The target was a MarR family transcriptional regulator from Pseudomonadota. Its site was mostly helical, with a patch of leucines and alanines, polar residues around it, and an arginine-rich stretch.

Target sequence: MPDSPRVRFGSLLSQASRAWRRAVNRRLQPYGLTEATWLPLVRLSRAQTPMRQKDLAASLGLDGSSVVRLLDALQAAGLITRREEDGDRRAKAIVLTAQGQATVEQVEQVAAQVRAAALADISDRELRRAFDLLQGIVLRLEAETGTEDVQ

Starting minibinder, 93 residues: QNAYERLQANHLVWQVESEVHFNKLLKEAGNDEKLVQKILADFLADVRGFVAKEYAGLDPDDPFYEEALAGIKDILDEAAEQAQGILNKVRAQ

Computed backbone of the complex, before any changes:
Amino acid sequence: MPDSPRVRFGSLLSQASRAWRRAVNRRLQPYGLTEATWLPLVRLSRAQTPMRQKDLAASLGLDGSSVVRLLDALQAAGLITRREEDGDRRAKAIVLTAQGQATVEQVEQVAAQVRAAALADISDRELRRAFDLLQGIVLRLEAETGTEDVQ
Amino acid sequence: QNAYERLQANHLVWQVESEVHFNKLLKEAGNDEKLVQKILADFLADVRGFVAKEYAGLDPDDPFYEEALAGIKDILDEAAEQAQGILNKVRAQ
Repeated sequence: MPDSPRVRFGSLLSQASRAWRRAVNRRLQPYGLTEATWLPLVRLSRAQTPMRQKDLAASLGLDGSSVVRLLDALQAAGLITRREEDGDRRAKAIVLTAQGQATVEQVEQVAAQVRAAALADISDRELRRAFDLLQGIVLRLEAETGTEDVQ
Repeated sequence: QNAYERLQANHLVWQVESEVHFNKLLKEAGNDEKLVQKILADFLADVRGFVAKEYAGLDPDDPFYEEALAGIKDILDEAAEQAQGILNKVRAQ
């Protein structure tokens, strides 16, 4: 029974996630982009208000020195800048440059291409069922651990 | 936080720093085939050094260890494909 879908489901999820990311990264290769670079940029792009360093650190699971190193690399690549908010140097907001915003738009176009390829010939009904199944798994597992992490 | 949470954080930061540097060097190398090969070799050595340092003391039988290594393999494969694409283009000229 080690090859049954129930036994292998978790590793299949990991495999599918990596395959999806590789498909995106391959299409972004001519532009010199990989997931390590575009993931933080997409997080910054989707924030409703400009994220501070501590907010991005929390979002990515990084401590303060680690997020500073990440931001230094992204700034050196011309993708972000840092801005003081309300005159407080400790409350720096992270802002995408024009190049950073263009990068996010390109990533989103490639993501649409990958979705079209990966989900070809899948009906909306089948996709909804798969989505609901995966979402249900996420909710069940987060209910087991989420109460301790919120404190 | 456990050792694998620290590994994930260290991986992200290291990967951004290393890949930004790798891509900058590849851009500067242009069509210099020997320099492209050296840049790839140095990147692969950096990956091996990262694994040797950050995976030390982790249980290789842990399923999370295997998952993390698969991510490293993806990084290596993507870098090699990028460099090989440049080399193929140079050889076609």

The binder's helix 1 lay across target Ala36, Leu60, Leu62 and Leu70, while its helix 3 faced target Arg18 and Arg22. All structures and effects on binding described here were computed, and none was measured.

The first variant, p.Ala9Val/p.Glu17Gln, changed helix 1, where Ala9 grazed target Gly61 and Leu62 and Glu17 formed a salt bridge with target Arg69. It ranked far lower than the start. No reliable binding pose emerged. Either the lost charge or crowding by the branched valine could have been responsible.

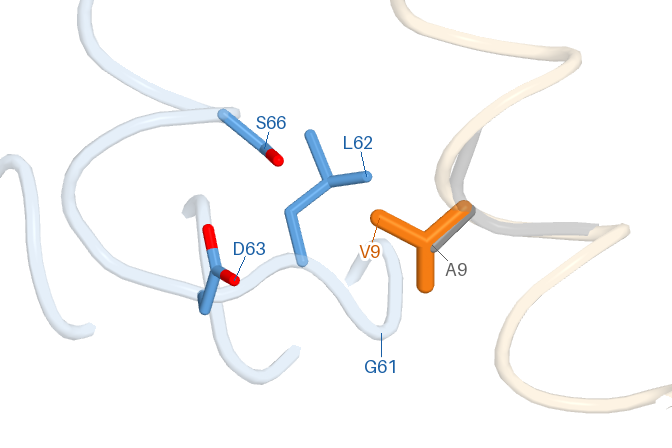
The p.Ala9Val mutation laid onto the earlier pose, with the old side chain gray, the new one orange, and target Gly61, Leu62, Asp63 and Ser66 blue. Only one of the repeated predictions is pictured each time, with dashes for its possible hydrogen bonds; the text goes by what most predictions agree on, which may be fewer bonds.

In p.Gln8Arg, arginine replaced a helix 1 glutamine that had no consistent target partner. The variant ranked higher and became the working design. Arg8 hydrogen-bonded to the backbone of target Leu60, probably helped by its longer reach. Binder Leu12 also gained contact with target Leu70, and binder Gln15 and Glu19 added hydrogen bonds to target Thr34 and Thr37, respectively.

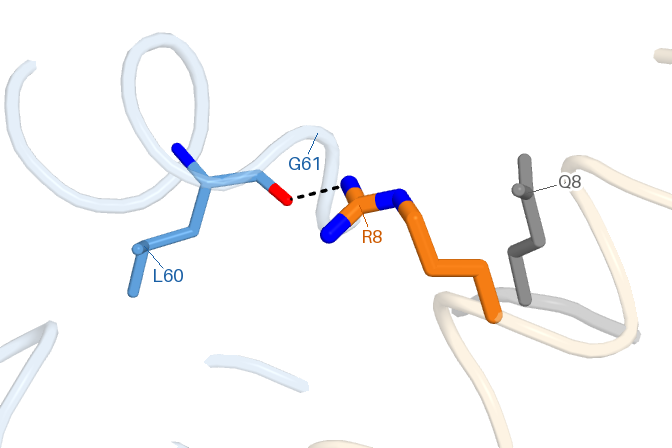
The p.Gln8Arg mutation beside target Leu60 and Gly61.

Next, p.Leu12His altered a helix 1 leucine nestled among target Ala36, Leu60, Leu62 and Leu70. It was predicted to be tolerated, ranking about level, and was not kept. His12 retained the Ala36 and Leu70 contacts and hydrogen-bonded to the Ala36 backbone, which may have offset the reduced hydrophobic packing.

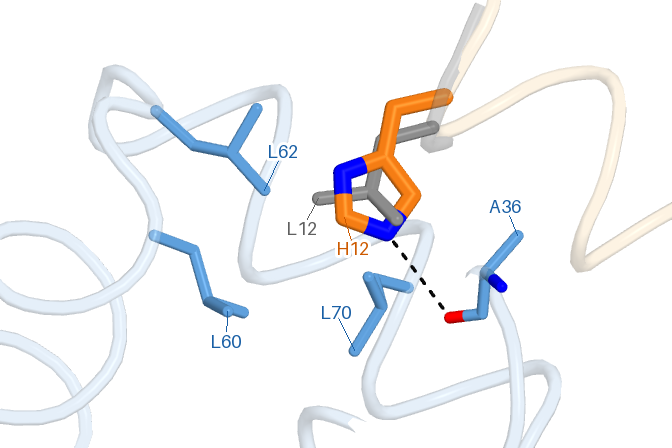
The p.Leu12His mutation among target Ala36, Leu60, Leu62 and Leu70.

Further along helix 1, p.Glu19Leu removed the carboxylate that hydrogen-bonded to target Thr34 and Thr37. This was predicted to be severely damaging. The binder could not be placed with confidence, plausibly because leucine offered the two threonine hydroxyls no polar partner.

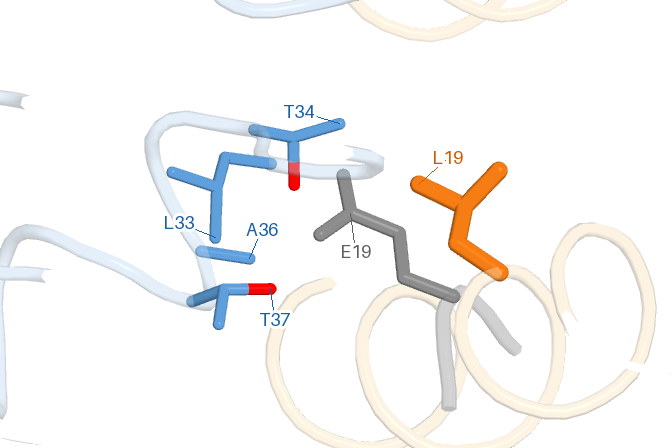
The p.Glu19Leu mutation near target Thr34, Ala36 and Thr37.

The mutation p.Val16Phe enlarged a helix 1 residue that rested against target Ala36, Leu70 and Leu74. It ranked far below the working design and gave no dependable complex. Although the surroundings were hydrophobic, they probably had too little room for an aromatic ring.

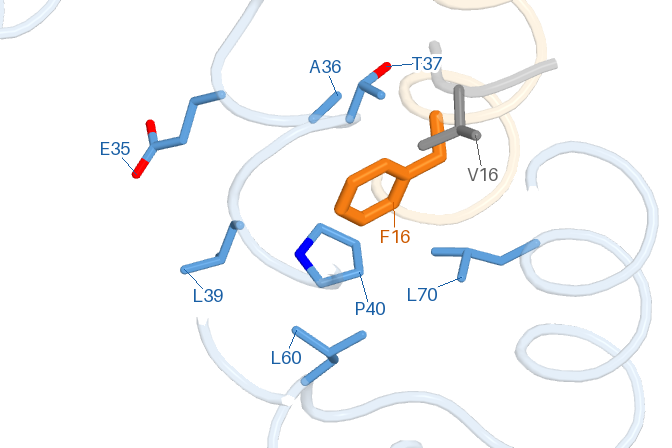
The p.Val16Phe mutation laid onto the earlier pose, near target Ala36, Leu39, Leu60 and Leu70.

In p.Glu19Thr/p.Val20Trp, the partner of target Thr34 and Thr37 changed along with its neighbor, which touched target Ala73 and Ala77. The pair was predicted to be strongly damaging. With the pose uncertain, the loss of the carboxylate could not be separated from the bulk of tryptophan.

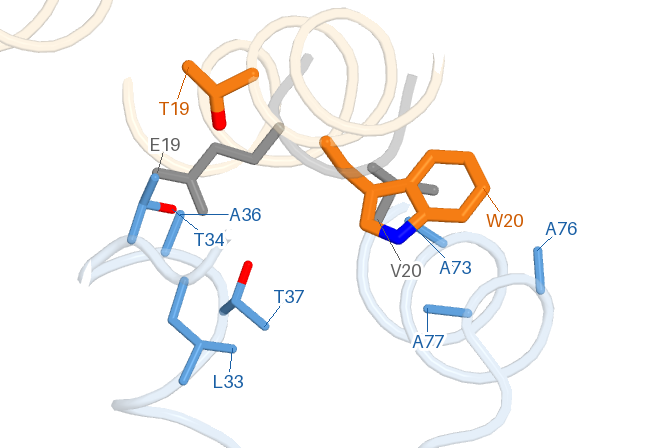
The p.Glu19Thr/p.Val20Trp pair with target Thr34, Thr37, Ala73 and Ala77.

Another pair, p.Glu17Leu/p.Glu19Asp, removed the charge facing target Arg69 and shortened the acid bonded to target Thr34 and Thr37. It ranked far lower, without a credible pose. Losing the salt bridge was the more drastic chemical change and a plausible cause, but neither mutation was isolated.

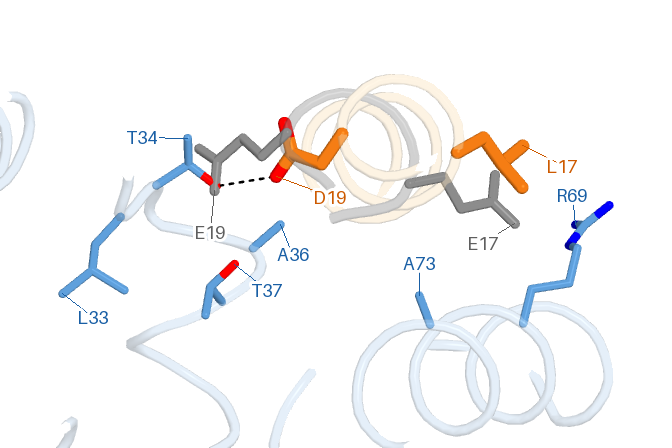
The p.Glu17Leu/p.Glu19Asp pair with target Thr34, Thr37 and Arg69.

On its own, p.Glu19Thr put a small, neutral side chain in place of the glutamate bonded to target Thr34 and Thr37. The predicted damage was large, and the binder's placement was unresolved. This mutation thus did harm even without Trp20, suggesting that a hydroxyl could not stand in for the carboxylate.

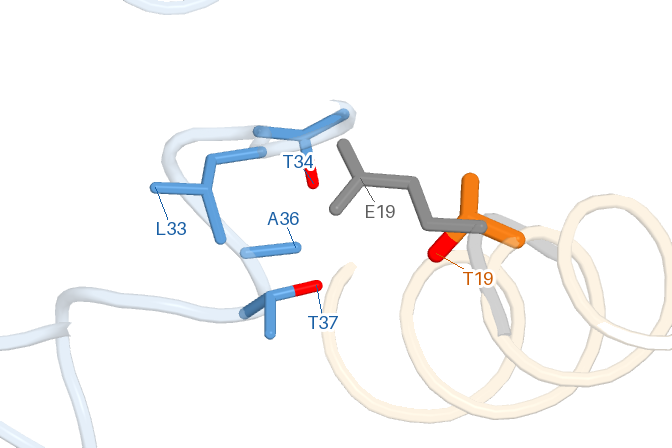
The p.Glu19Thr mutation near target Thr34, Ala36 and Thr37.

On helix 3, p.Asp74Gln neutralized an aspartate that formed a salt bridge with target Arg18. The ranking hardly moved, and the working design kept Asp74. Gln74 only brushed target Arg18 and Arg21. The bridge seemed dispensable, perhaps because other acids on helix 3 also faced the arginine-rich stretch.

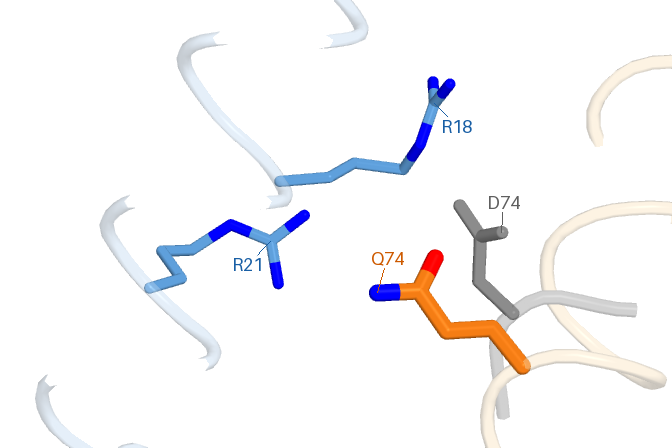
The p.Asp74Gln mutation beside target Arg18 and Arg21.

Back on helix 1, p.Glu17His replaced only the glutamate paired with target Arg69. The variant ranked far lower and yielded no trustworthy pose. A mostly neutral histidine presumably could not supply the same attraction to arginine.

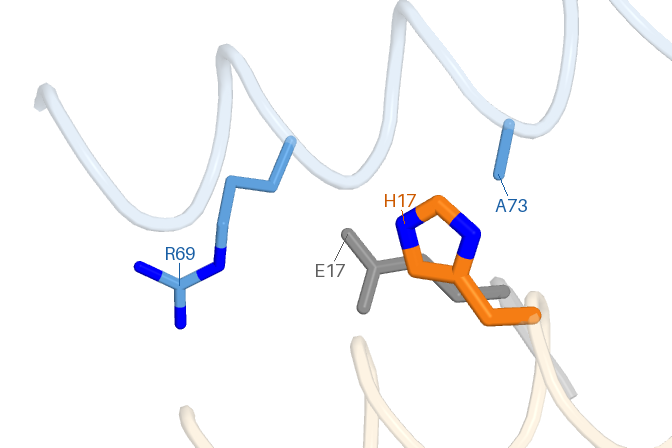
The p.Glu17His mutation beside target Arg69 and Ala73.

With p.Arg8Pro, proline took the place of the arginine bonded to the backbone of target Leu60. This was predicted to be damaging. Pro8 made no lasting target contact, and binder Leu12 lost touch with target Leu70. Besides removing the hydrogen bond, proline may have disturbed helix 1.

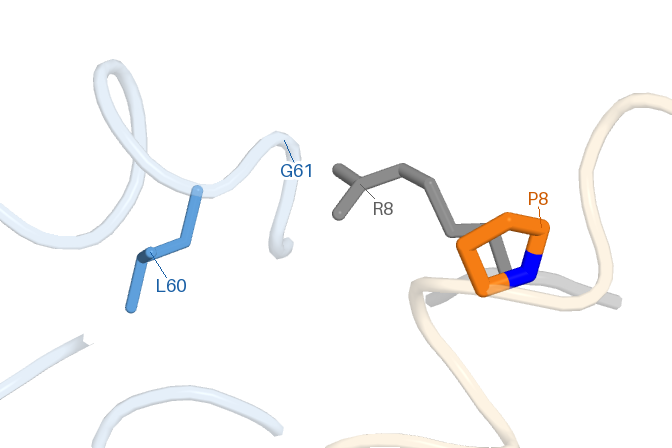
The p.Arg8Pro mutation beside target Leu60 and Gly61.

The variant p.Glu19Asp/p.Phe22Tyr shortened the acid facing target Thr34 and Thr37 and added a hydroxyl to a helix 1 phenylalanine with no regular target contact. It ranked far higher, and both mutations entered the working design. Asp19 kept the Thr34 hydrogen bond but not the one to Thr37, while Tyr22 found no stable partner. Elsewhere, binder Gln1 bonded to the backbone of target Gly61 and binder Tyr4 met target Arg18, although some helix 1 contacts disappeared and binder Arg8 approached the like-charged target Arg21. The binder may have settled differently, but the contacts did not clearly explain so large a gain, and neither mutation could be credited alone.

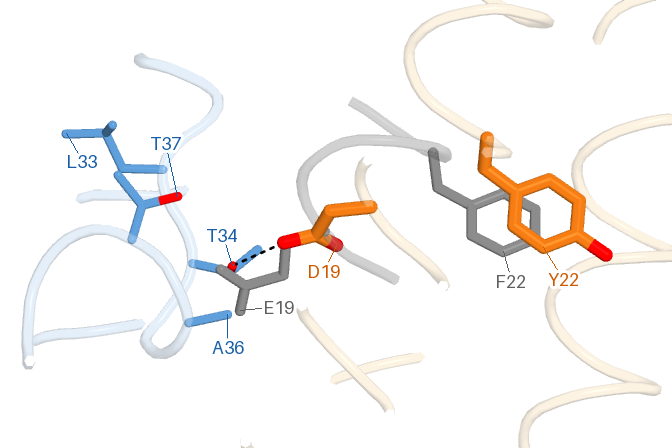
The p.Glu19Asp/p.Phe22Tyr pair with target Leu33, Thr34, Ala36 and Thr37.

In this background, p.Glu17Val exchanged the salt-bridge partner of target Arg69 for a small hydrophobic residue. It was predicted to be highly damaging. Val17 scarcely reached target Arg69 or Ala73, and the Gly61 and Arg18 contacts of binder Gln1 and Tyr4 vanished. Extra packing by binder Val16 and Val20 apparently could not make up for the missing charge.

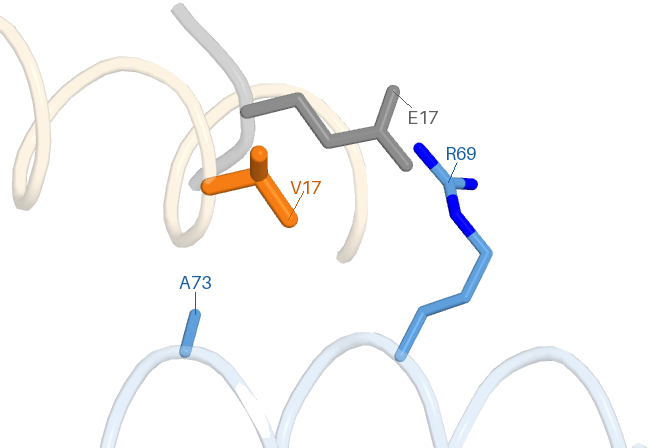
The p.Glu17Val mutation beside target Arg69 and Ala73.

The mutation p.Glu17Trp offered target Arg69 a broad aromatic ring in place of its acidic partner. It ranked far below the working design. Trp17 did lie against the arginine, so contact alone seemed insufficient. Every substitution tried at this position was consistent with a need for negative charge.

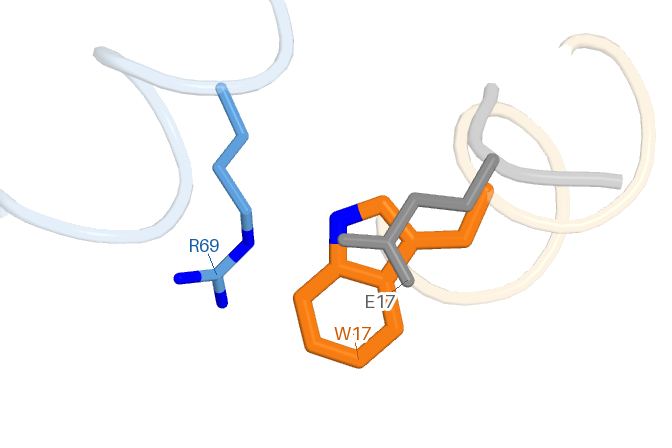
The p.Glu17Trp mutation beside target Arg69.

On helix 3, p.Glu81Asp shortened a glutamate that formed salt bridges with target Arg22 and Arg26. The variant ranked lower. Asp81 made only glancing contact with those arginines and target Gln29, and binder Glu78 lost its hydrogen bond to target Asn25. Since the charge was unchanged, reach was the likely issue.

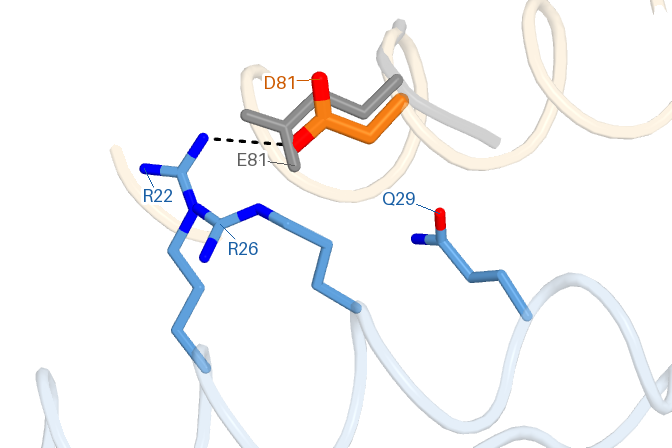
The p.Glu81Asp mutation near target Arg22, Arg26 and Gln29.

In p.Val16Ala, a helix 1 valine that now leaned on target Leu70 was trimmed to alanine. This was predicted to be advantageous and was kept. Ala16 itself only skimmed target Ala36, Leu70 and Ala73, but binder Leu12 gained packing against target Leu39, as did binder Val13 and Glu17 against target Arg69. Together with the phenylalanine result, this suggested that a small residue let the helix seat more snugly.

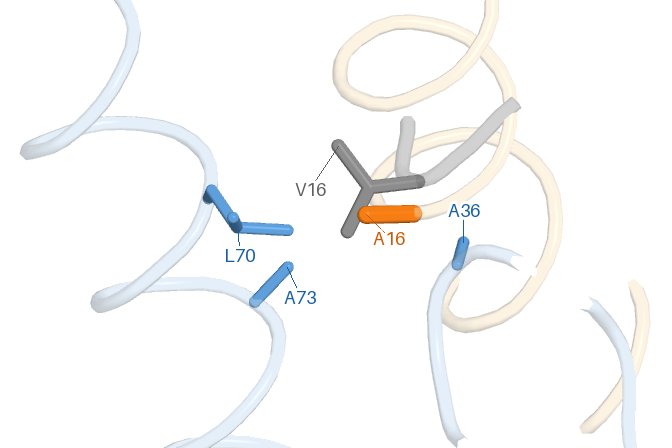
The p.Val16Ala mutation among target Ala36, Leu70 and Ala73.

The best design overall carried p.Gln8Arg/p.Val16Ala/p.Glu19Asp/p.Phe22Tyr. It ranked far higher than the start, and its interface was predicted with confidence.

Final sequence: QNAYERLRANHLVWQAESDVHYNKLLKEAGNDEKLVQKILADFLADVRGFVAKEYAGLDPDDPFYEEALAGIKDILDEAAEQAQGILNKVRAQ

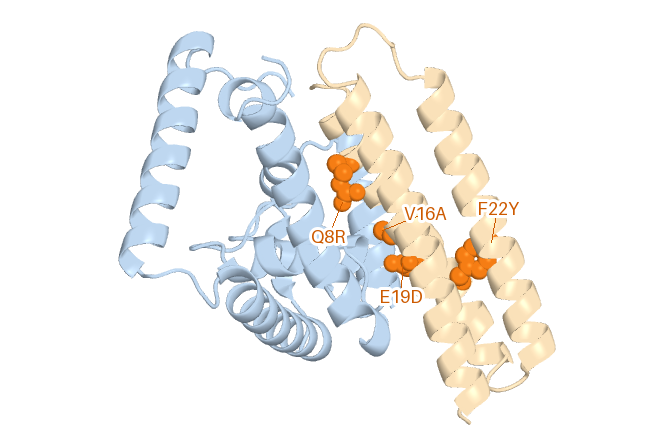
The whole final complex, with the target pale blue, the binder pale orange, and side chains that differ from the start as orange spheres.

Against this target, the predictions favored a binder whose helix 1 combined compact hydrophobic packing with two acids. Glu17 paired with target Arg69, and a carboxylate at position 19 bonded to target Thr34, with aspartate ranking best when accompanied by Tyr22. Binder Leu12, Val13 and Val20 covered the target's leucines and alanines, while position 16 did best with alanine. Arginine was preferred at position 8, where it ended up paired with target Glu35.

On helix 3, the favored design set Asp74, Glu78 and Glu81 against target Arg18, Arg22 and Arg26. Position 81 appeared to need the length of glutamate, whereas position 74 tolerated glutamine. The changes the predictions disfavored were loss of the acid at binder position 17 or 19, a bulky ring at 16, proline at 8 and a shorter acid at 81.